The target is an aromatase/cyclase from Archangium.

Target sequence: METSVKNEIVIKQSPDIVYRCCTQVESWPQVFPTCLEVKQNAVNGNTREVIMEMTVSNAFGTNTIRSHRHYEHERQHIQFKMLTVPPQFAGMHGTWSVEPCEGGSRLVVIHTFEPAQPTAQAREELKRNVYVNTDQVLTHLKAWAERN

Starting antibody Fv, with the heavy and light chains each numbered sequentially: VH: QVQLQQSDAELVKPGASVKISCKASGYIFTYFPIHWAKQKPEQGLEWIGYINPYDGETKYNEKFKGKATLTADKSSSTAYMQLNSLTSEDSAVYFCKRSLLGHWGQGTTLTVSS VL: DIQMTQSPASLSVSVGETVTITCRASENVFRNLAWYQQKQGKSPQLLVYAARLLDDGVPSRFSGSGSGTQYSLKINSLQSEDFGSYYCQHGYSFPFTFGGGTRLEIK

Predicted starting complex, target first:
């Protein structure tokens, strides 16, 4: 049974700049303290399809994760699917969406996942952890995007 | 149901070492790190560090490097914290907990007295 | 290390009163801030995470707020079971430090 977590934040900045912050992942280690390394490479030369590899260090330890990202630049929308997941997950995918709104942009991130141990207790704990990590990331991204 | 059962209270002499255990049940032990915290009477809580049972990775609060050593045994689903060169300042209740925001063990009282 | 300064250290109040406890971080913790309640002789229990979200089963008379370096826990219409100690903790960067605590006592 899949579980979804939605995070959103309003950023006083143009949608184009906010979207760029979401796609220029090479800058993330300088912005997010939990991001130690990141790189992305196009699949077969198609810059809309990338394999991202990111090393994160947080309360769950240090993990290197790989994901496939699909960029829909015209809609300022990113779909992703994890190719590797930390052991508490069976799988994860999601979206990043940038929408214009009064005063700037609304950034919406949805994570959809399956716990490796599909109990109600594991599901609720993982929902809490995904929310906390993503809220911190979005709060940092807001500060970063608004400085430009 | 998730349980973290810690070892019994200890009374030890200064200079000794002690090893506190934290036995996990009700979940897959390698899926979540075990964090440790110290609580002295009249003083708040201090984060000691964590161990990730999946790969053995540890992180320590710098204050506890050299004092605390964290280990885990996958086969018994048990995490351990060893405290070395004990002084009266080490007298406290020590908690293990699953993840930073997760369930807490019941605590282990350590008394160091001469 | 990020220092967490919690105030007041103790507070004597009556059932039915409203209480606010504050936690100041020495640097921005980006809302990665939790509140715990600890009853005498028991382990701490999570009340609030991400600065404002209540853990499951926590009564709605509790609320968390704040951003940047300033965070608060508010208890509306205090109940007898709310007496005990309260701690904040950030989860932003190592080490994950706690505030010094607030003892909430019956007047």
């Amino acid at each position: 049974m899949e579980t979804s977590v939605k995070n959103e934040i309003v950023i006083k900045q143009s949608p184009d700049i906010v979207y760029r912050c979401c796609t220029q992942v090479e800058s993330w280690p300088q912005v997010f303290p939990t991001c130690l390394e990141v790189k992305q490479n196009a699949v077969n030369g198609n810059t809309r399809e990338v394999i991202m590899e990111m090393t994160v260090s947080n309360a769950f330890g240090t993990n290197t994760i790989r994901s496939h990202r699909h960029y829909e630049h015209e809609r300022q929308h990113i779909q992703f699917k994890m190719l590797t997941v930390p052991p508490q997950f069976a799988g994860m995918h999601g979206t990043w969406s940038v929408e214009p709104c009064e005063g700037g942009s609304r950034l919406v991130v949805i994570h959809t996942f399956e716990p490796a141990q599909p109990t109600a207790q594991a599901r609720e704990e993982l929902k809490r952890n995904v929310y906390v990590n993503t809220d911190q990331v979005l709060t940092h991204l807001k500060a970063w995007a608004e400085r430009n | 149901q998730v349980q973290l059962q810690q070892s019994d209270a200890e009374l030890v002499k200064p200079g000794a070492s002690v090893k506190i255990s934290c036995k996990a049940s009700g979940y897959i032990f390698t899926y979540f790190p075990i964090h440790w915290a110290k609580q002295k009477p009249e003083q708040g809580l201090e984060w000691i560090g964590y161990i990730n049972p999946y790969d053995g990775e540890t992180k320590y609060n710098e204050k506890f490097k050299g004092k605390a050593t964290l280990t885990a045994d996958k086969s018994s689903s048990t995490a351990y914290m060893q405290l070395n060169s004990l002084t009266s300042e080490d007298s406290a209740v020590y908690f293990c907990k699953r993840s930073l925001l997760g369930h807490w063990g019941q605590g282990t009282t350590l008394t160091v007295s001469s | 290390d990020i220092q967490m300064t919690q105030s007041p250290a103790s507070l004597s109040v009556s059932v039915g009163e409203t209480v606010t406890i504050t936690c100041r971080a020495s640097e921005n913790v980006f809302r990665n801030l939790a509140w715990y309640q600890q009853k005498q002789g028991k382990s701490p229990q999570l009340l609030v995470y991400a600065a404002r979200l209540l853990d499951d089963g926590v009564p709605s008379r509790f609320s968390g707020s704040g951003s940047g370096t300033q965070y608060s826990l508010k208890i509306n219409s205090l109940q007898s079971e709310d007496f005990g100690s309260y701690y904040c903790q950030h989860g932003y960067s190592f080490p994950f430090t706690f505030g010094g605590g607030t003892r909430l006592e019956i007047k």

All structures and changes in binding described here come from prediction, not from measurement.

What happens when light Leu53, in CDR-L2, becomes tyrosine (L53Y)? Predicted affinity falls sharply. The leucine rests against Tyr131 on a target helix, and with tyrosine in its place the complex can no longer be modelled with confidence. A rigid aromatic ring may be too bulky beside the target's own ring, though there is no reliable structure to confirm this. The starting design remains the reference, the best so far, against which the next step is judged.

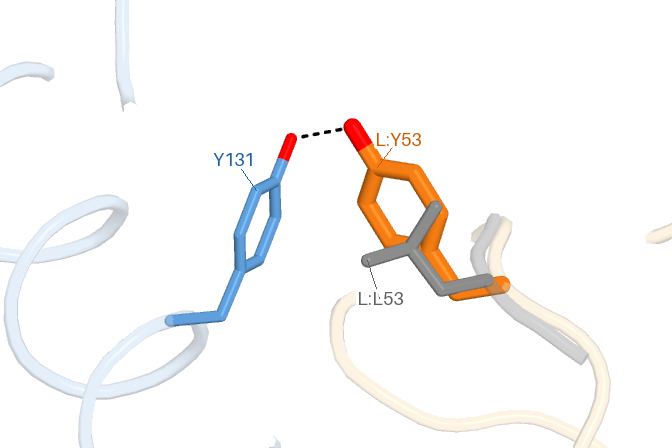
Light L53Y beside target Tyr131, with the old side chain in gray, the new one in orange and the target in blue. Only one of the repeated predictions is pictured each time, with dashes for its possible hydrogen bonds; the text counts only contacts that most of the models share.

How does the design respond to P33L in the heavy chain's CDR-H1? Predicted affinity rises. The proline lies against Phe60 in a target loop, and the leucine keeps that partner. Elsewhere, heavy Tyr31 now touches target Gln117, and light Asn32 packs against target Gln136. Leucine's branched, nonpolar side chain plausibly covers the phenylalanine better, and removing proline may also let the CDR settle differently. The design with P33L becomes the reference.

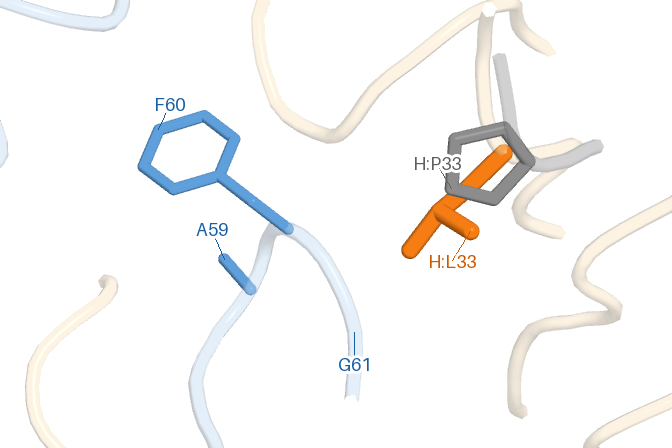
Heavy P33L with target Ala59, Phe60 and Gly61.

What about methionine at the same heavy position, L33M? This brings a large fall in predicted affinity. Methionine still lies on target Phe60, so the contacts do not explain the loss. Since both proline and leucine do better, the site may prefer a compact shape to a long, flexible chain. Leu33 stays.

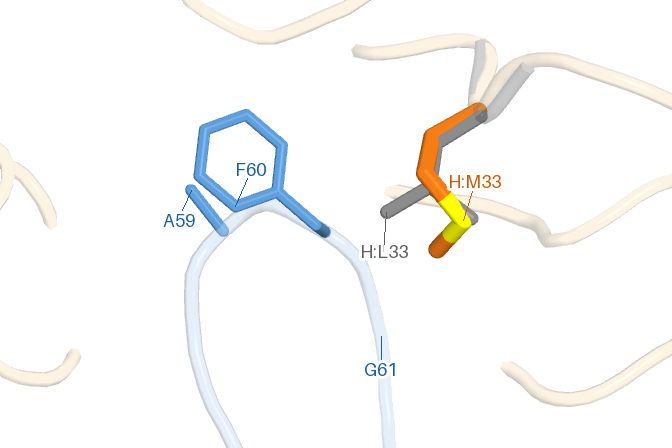
Heavy L33M next to target Ala59, Phe60 and Gly61.

What does N32H do in the light chain's CDR-L1? Predicted affinity drops far below that of the reference. Asparagine packs against target Gln136, while histidine keeps that contact, adds a hydrogen bond to the same residue and reaches target Val132. Farther away, however, heavy Phe32 loses target Leu126, and light Leu46 loses target Arg128. The larger ring may shift the antibody along the helical surface, so that local gains cost contacts elsewhere. Asn32 is kept.

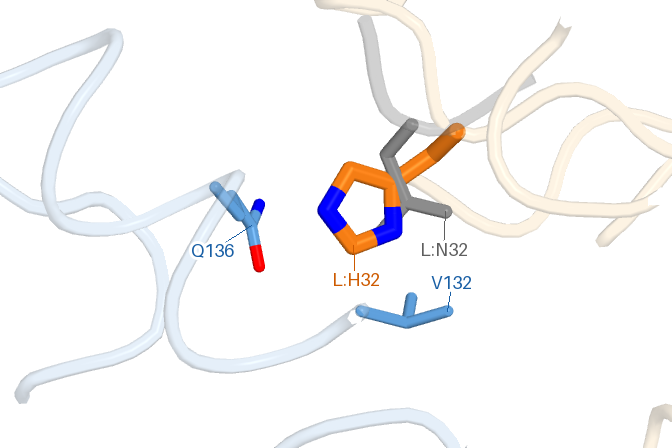
Light N32H with target Val132 and Gln136.

How does S99I in the heavy chain's CDR-H3 fare? Predicted affinity falls steeply. Serine makes a hydrogen bond to Glu125 on a target helix. Isoleucine has no hydroxyl to offer and finds no lasting partner on the target. The hold on the target loop around Ala59 loosens too: heavy His35 loses its hydrogen bond to the Ala59 backbone, heavy Tyr50 leaves Gly61, and light Phe94 leaves Asn58. A small polar residue seems to suit both the nearby carboxylate and the available space, and the reference keeps its serine.

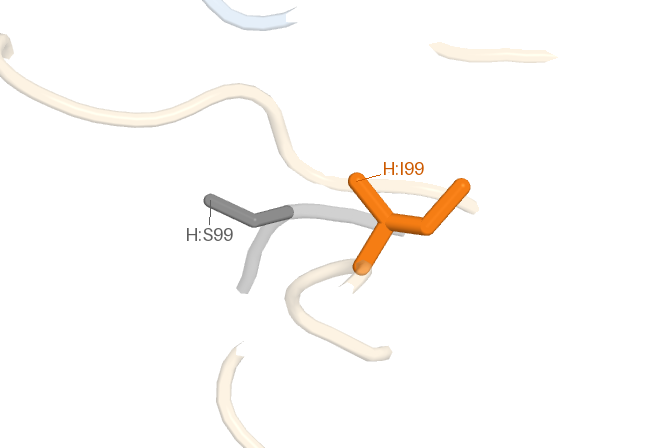
Heavy S99I, with the old binder laid onto the new pose and no target residue near enough to be drawn.

What follows when light Tyr92, in CDR-L3, is changed to tryptophan (Y92W)? Predicted affinity is much lower. The tyrosine packs against target Pro33, in a loop, and against the helical residues Gln136 and His140. With tryptophan, no trustworthy arrangement of the complex emerges. The double ring is possibly too broad for the space between loop and helix. The reference is unchanged.

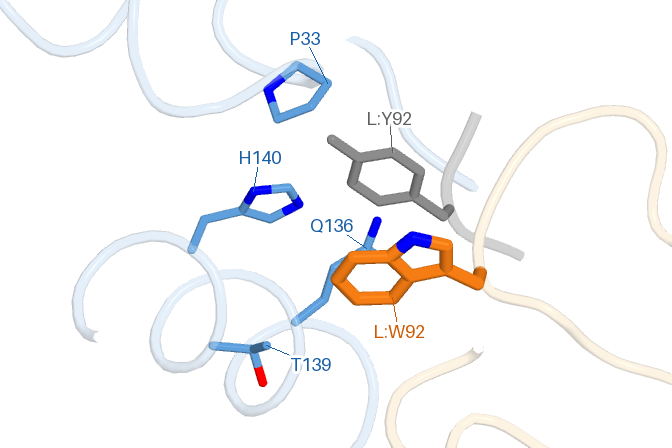
Light Y92W with target Pro33, Gln136, Thr139 and His140.

What is the effect of R31Y in the light chain's CDR-L1? Again predicted affinity falls a long way. Arginine forms a salt bridge with target Asp135 and a hydrogen bond to target Thr139, whereas tyrosine only leans on Thr139. Light Arg52 takes up a salt bridge with Asp135, but light Asn32 loses its packing on target Gln136. The replacement bridge apparently cannot make up for an arginine that serves two polar partners at once, so Arg31 remains.

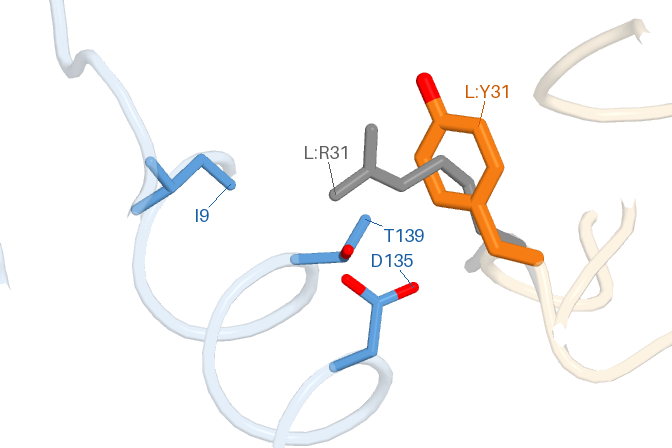
Light R31Y with target Ile9, Asp135 and Thr139.

Where does H35I, in the heavy chain's CDR-H1, take the design? Predicted affinity drops heavily. Histidine forms a hydrogen bond to the backbone of target Ala59, and the isoleucine variant cannot be placed on the target with any certainty. Backbone groups in a loop need polar partners when they are buried, and a hydrocarbon side chain cannot supply one, which is a likely reason for the loss. His35 is retained.

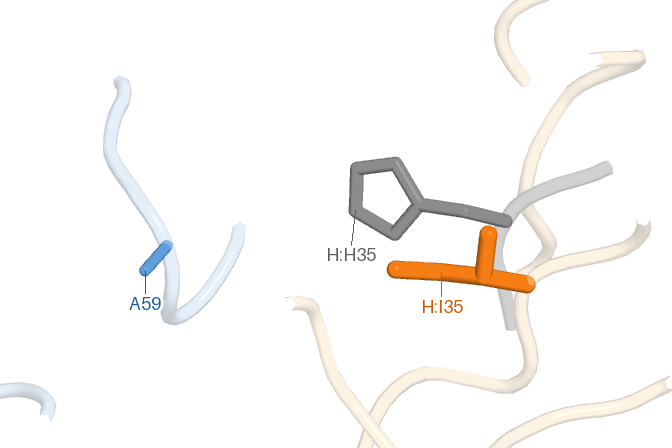
Heavy H35I beside target Ala59.

How does the light chain's CDR-L3 take the substitution F96M? The result is a large decline in predicted affinity. Phenylalanine packs against target Ala59, while methionine makes no consistent contact with the target. Heavy Tyr31 gains a backbone hydrogen bond to target Gln88, and heavy Leu33 reaches target Gly61. Against this, heavy His35 and Leu100 lose their hydrogen bond and packing, respectively, with Ala59, and heavy Tyr50 loses Gly61. The flat ring probably forms a firm wall that holds the target loop against these residues. Phe96 stays in the reference.

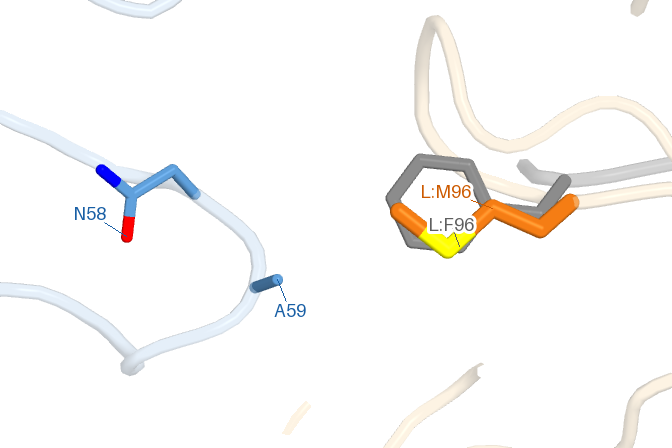
Light F96M with target Asn58 and Ala59.

What if heavy Tyr50, in CDR-H2, becomes serine (Y50S)? Predicted affinity falls markedly. The tyrosine lies against target Gly61, and with serine the modelled binding position becomes unreliable. Glycine has no side chain, so a broad ring can sit close against its backbone. Serine keeps a hydroxyl but is presumably too short to provide that surface. The substitution is not carried forward.

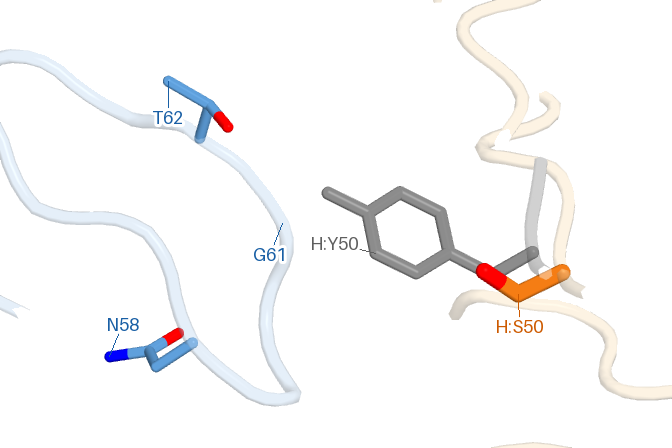
Heavy Y50S with target Asn58, Gly61 and Thr62.

Back at light position 92, what comes of Y92R? Predicted affinity ends up far lower. Where tyrosine packs against target Pro33, Gln136 and His140, arginine only grazes Pro33, Thr34 and Gln136, and it no longer meets His140. Its long, positively charged side chain seems a poor match for this patch, perhaps because of the histidine. The reference stands.

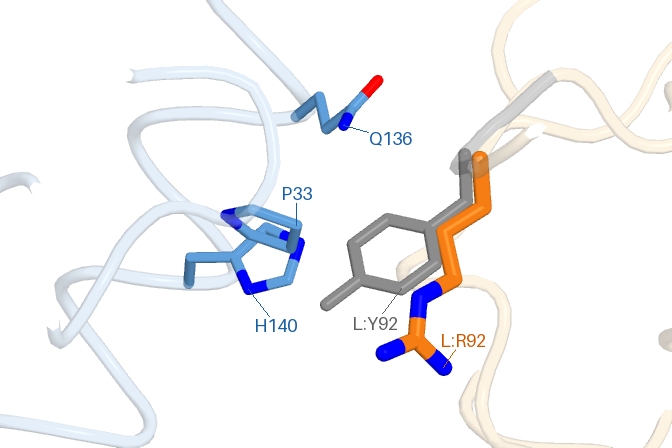
Light Y92R with target Pro33, Gln136 and His140.

What does I28Y do in the heavy chain's CDR-H1? Predicted affinity stays about level. Isoleucine packs against Gln117 in a target loop, and tyrosine does the same while adding a hydrogen bond involving the backbone. An extra bond need not pay, since its partners may be equally well satisfied by water. The position appears to tolerate either side chain, and the reference keeps Ile28.

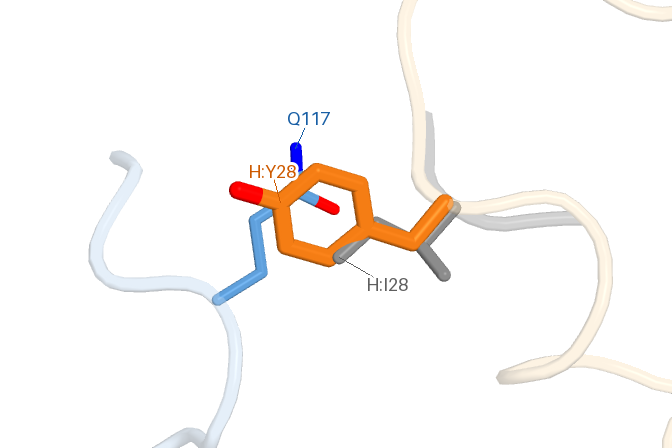
Heavy I28Y beside target Gln117.

How does glutamate fare at light position 92, as Y92E? Predicted affinity goes up. The tyrosine's packing on target Pro33 is given up, but glutamate forms hydrogen bonds to target Gln136 and His140, makes a backbone hydrogen bond with Gln136 as well, and still packs against His140. A carboxylate is a good acceptor for amide and imidazole groups. Taken with the tryptophan and arginine results, this suggests that the site rewards well-placed acceptors more than bulk or positive charge. Y92E joins heavy P33L in the new reference.

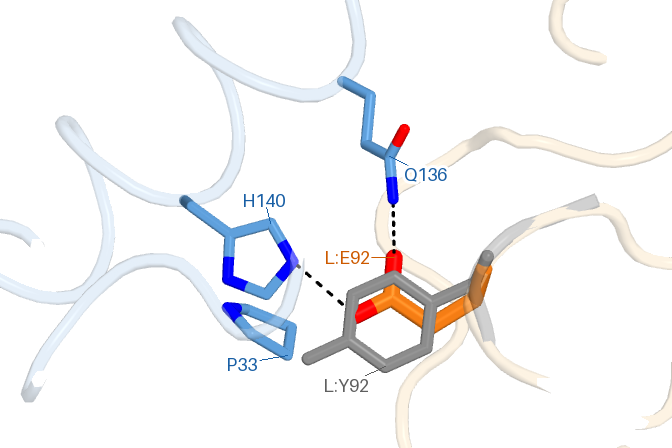
Light Y92E with target Pro33, Gln136 and His140.

What happens with L53M in the light chain's CDR-L2? Predicted affinity rises above that of the reference. Methionine packs against target Tyr131 just as leucine does, so the contacts alone do not account for the gain. Its flexible, sulfur-containing chain may adapt to the aromatic ring better than either branched leucine or the stiffer, larger tyrosine tried earlier. L53M is carried forward.

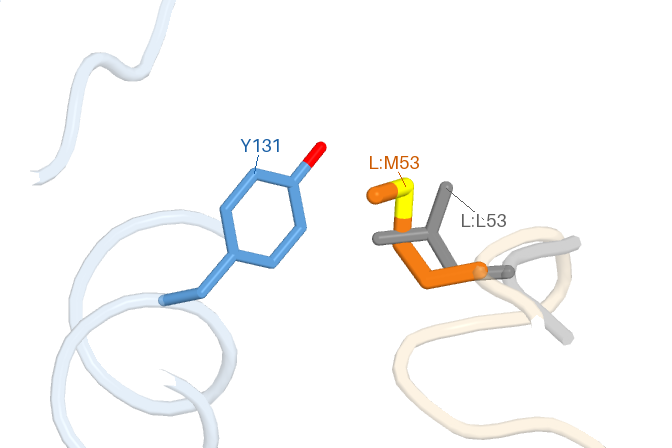
Light L53M beside target Tyr131.

The best design overall therefore combines heavy P33L with light L53M/Y92E. Its predicted affinity is far above that of the starting antibody, and its interface is modelled with confidence.

Final sequences: VH: QVQLQQSDAELVKPGASVKISCKASGYIFTYFLIHWAKQKPEQGLEWIGYINPYDGETKYNEKFKGKATLTADKSSSTAYMQLNSLTSEDSAVYFCKRSLLGHWGQGTTLTVSS VL: DIQMTQSPASLSVSVGETVTITCRASENVFRNLAWYQQKQGKSPQLLVYAARMLDDGVPSRFSGSGSGTQYSLKINSLQSEDFGSYYCQHGESFPFTFGGGTRLEIK

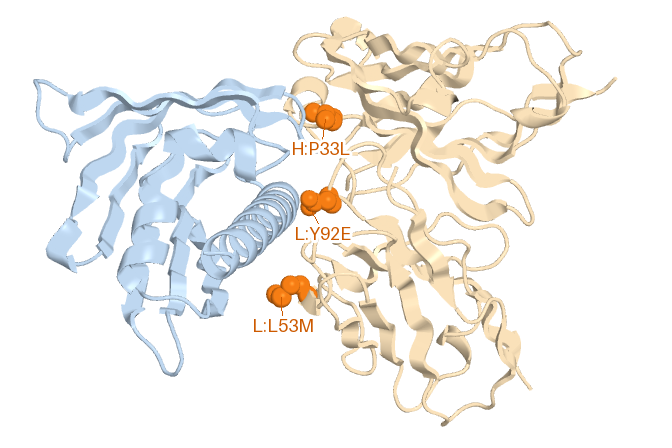
The whole final complex, with the target in pale blue, the binder in pale orange and the side chains that differ from the start as orange spheres.

What, then, does this target want from a binder? The predictions favor a close grip on two regions. On the target loop from Asn58 to Gly61, they favor leucine at heavy 33 against Phe60, histidine at heavy 35 to bond with the Ala59 backbone, and aromatic rings at heavy 50 and light 96 against Gly61 and Ala59.

On the helical surface, they favor a small hydroxyl at heavy 99 for Glu125, methionine at light 53 for Tyr131, arginine at light 31 for Asp135 and Thr139, and asparagine at light 32 with glutamate at light 92 around Gln136 and His140. The modelled salt bridges from heavy Arg98 to target Glu125 and from light Asp55 to target Arg128 also appear in both the starting and final designs, but no step tests them. Heavy 28 accepts isoleucine or tyrosine.

The predictions argue against larger rings at light 32, 53 and 92, arginine at light 92, tyrosine at light 31, nonpolar replacements for the hydrogen-bonding residues at heavy 35 and 99, and removing the rings that flank the target loop. Methionine is favored at light 53 but not at heavy 33 or light 96, so being hydrophobic is not enough: the shape has to suit the site.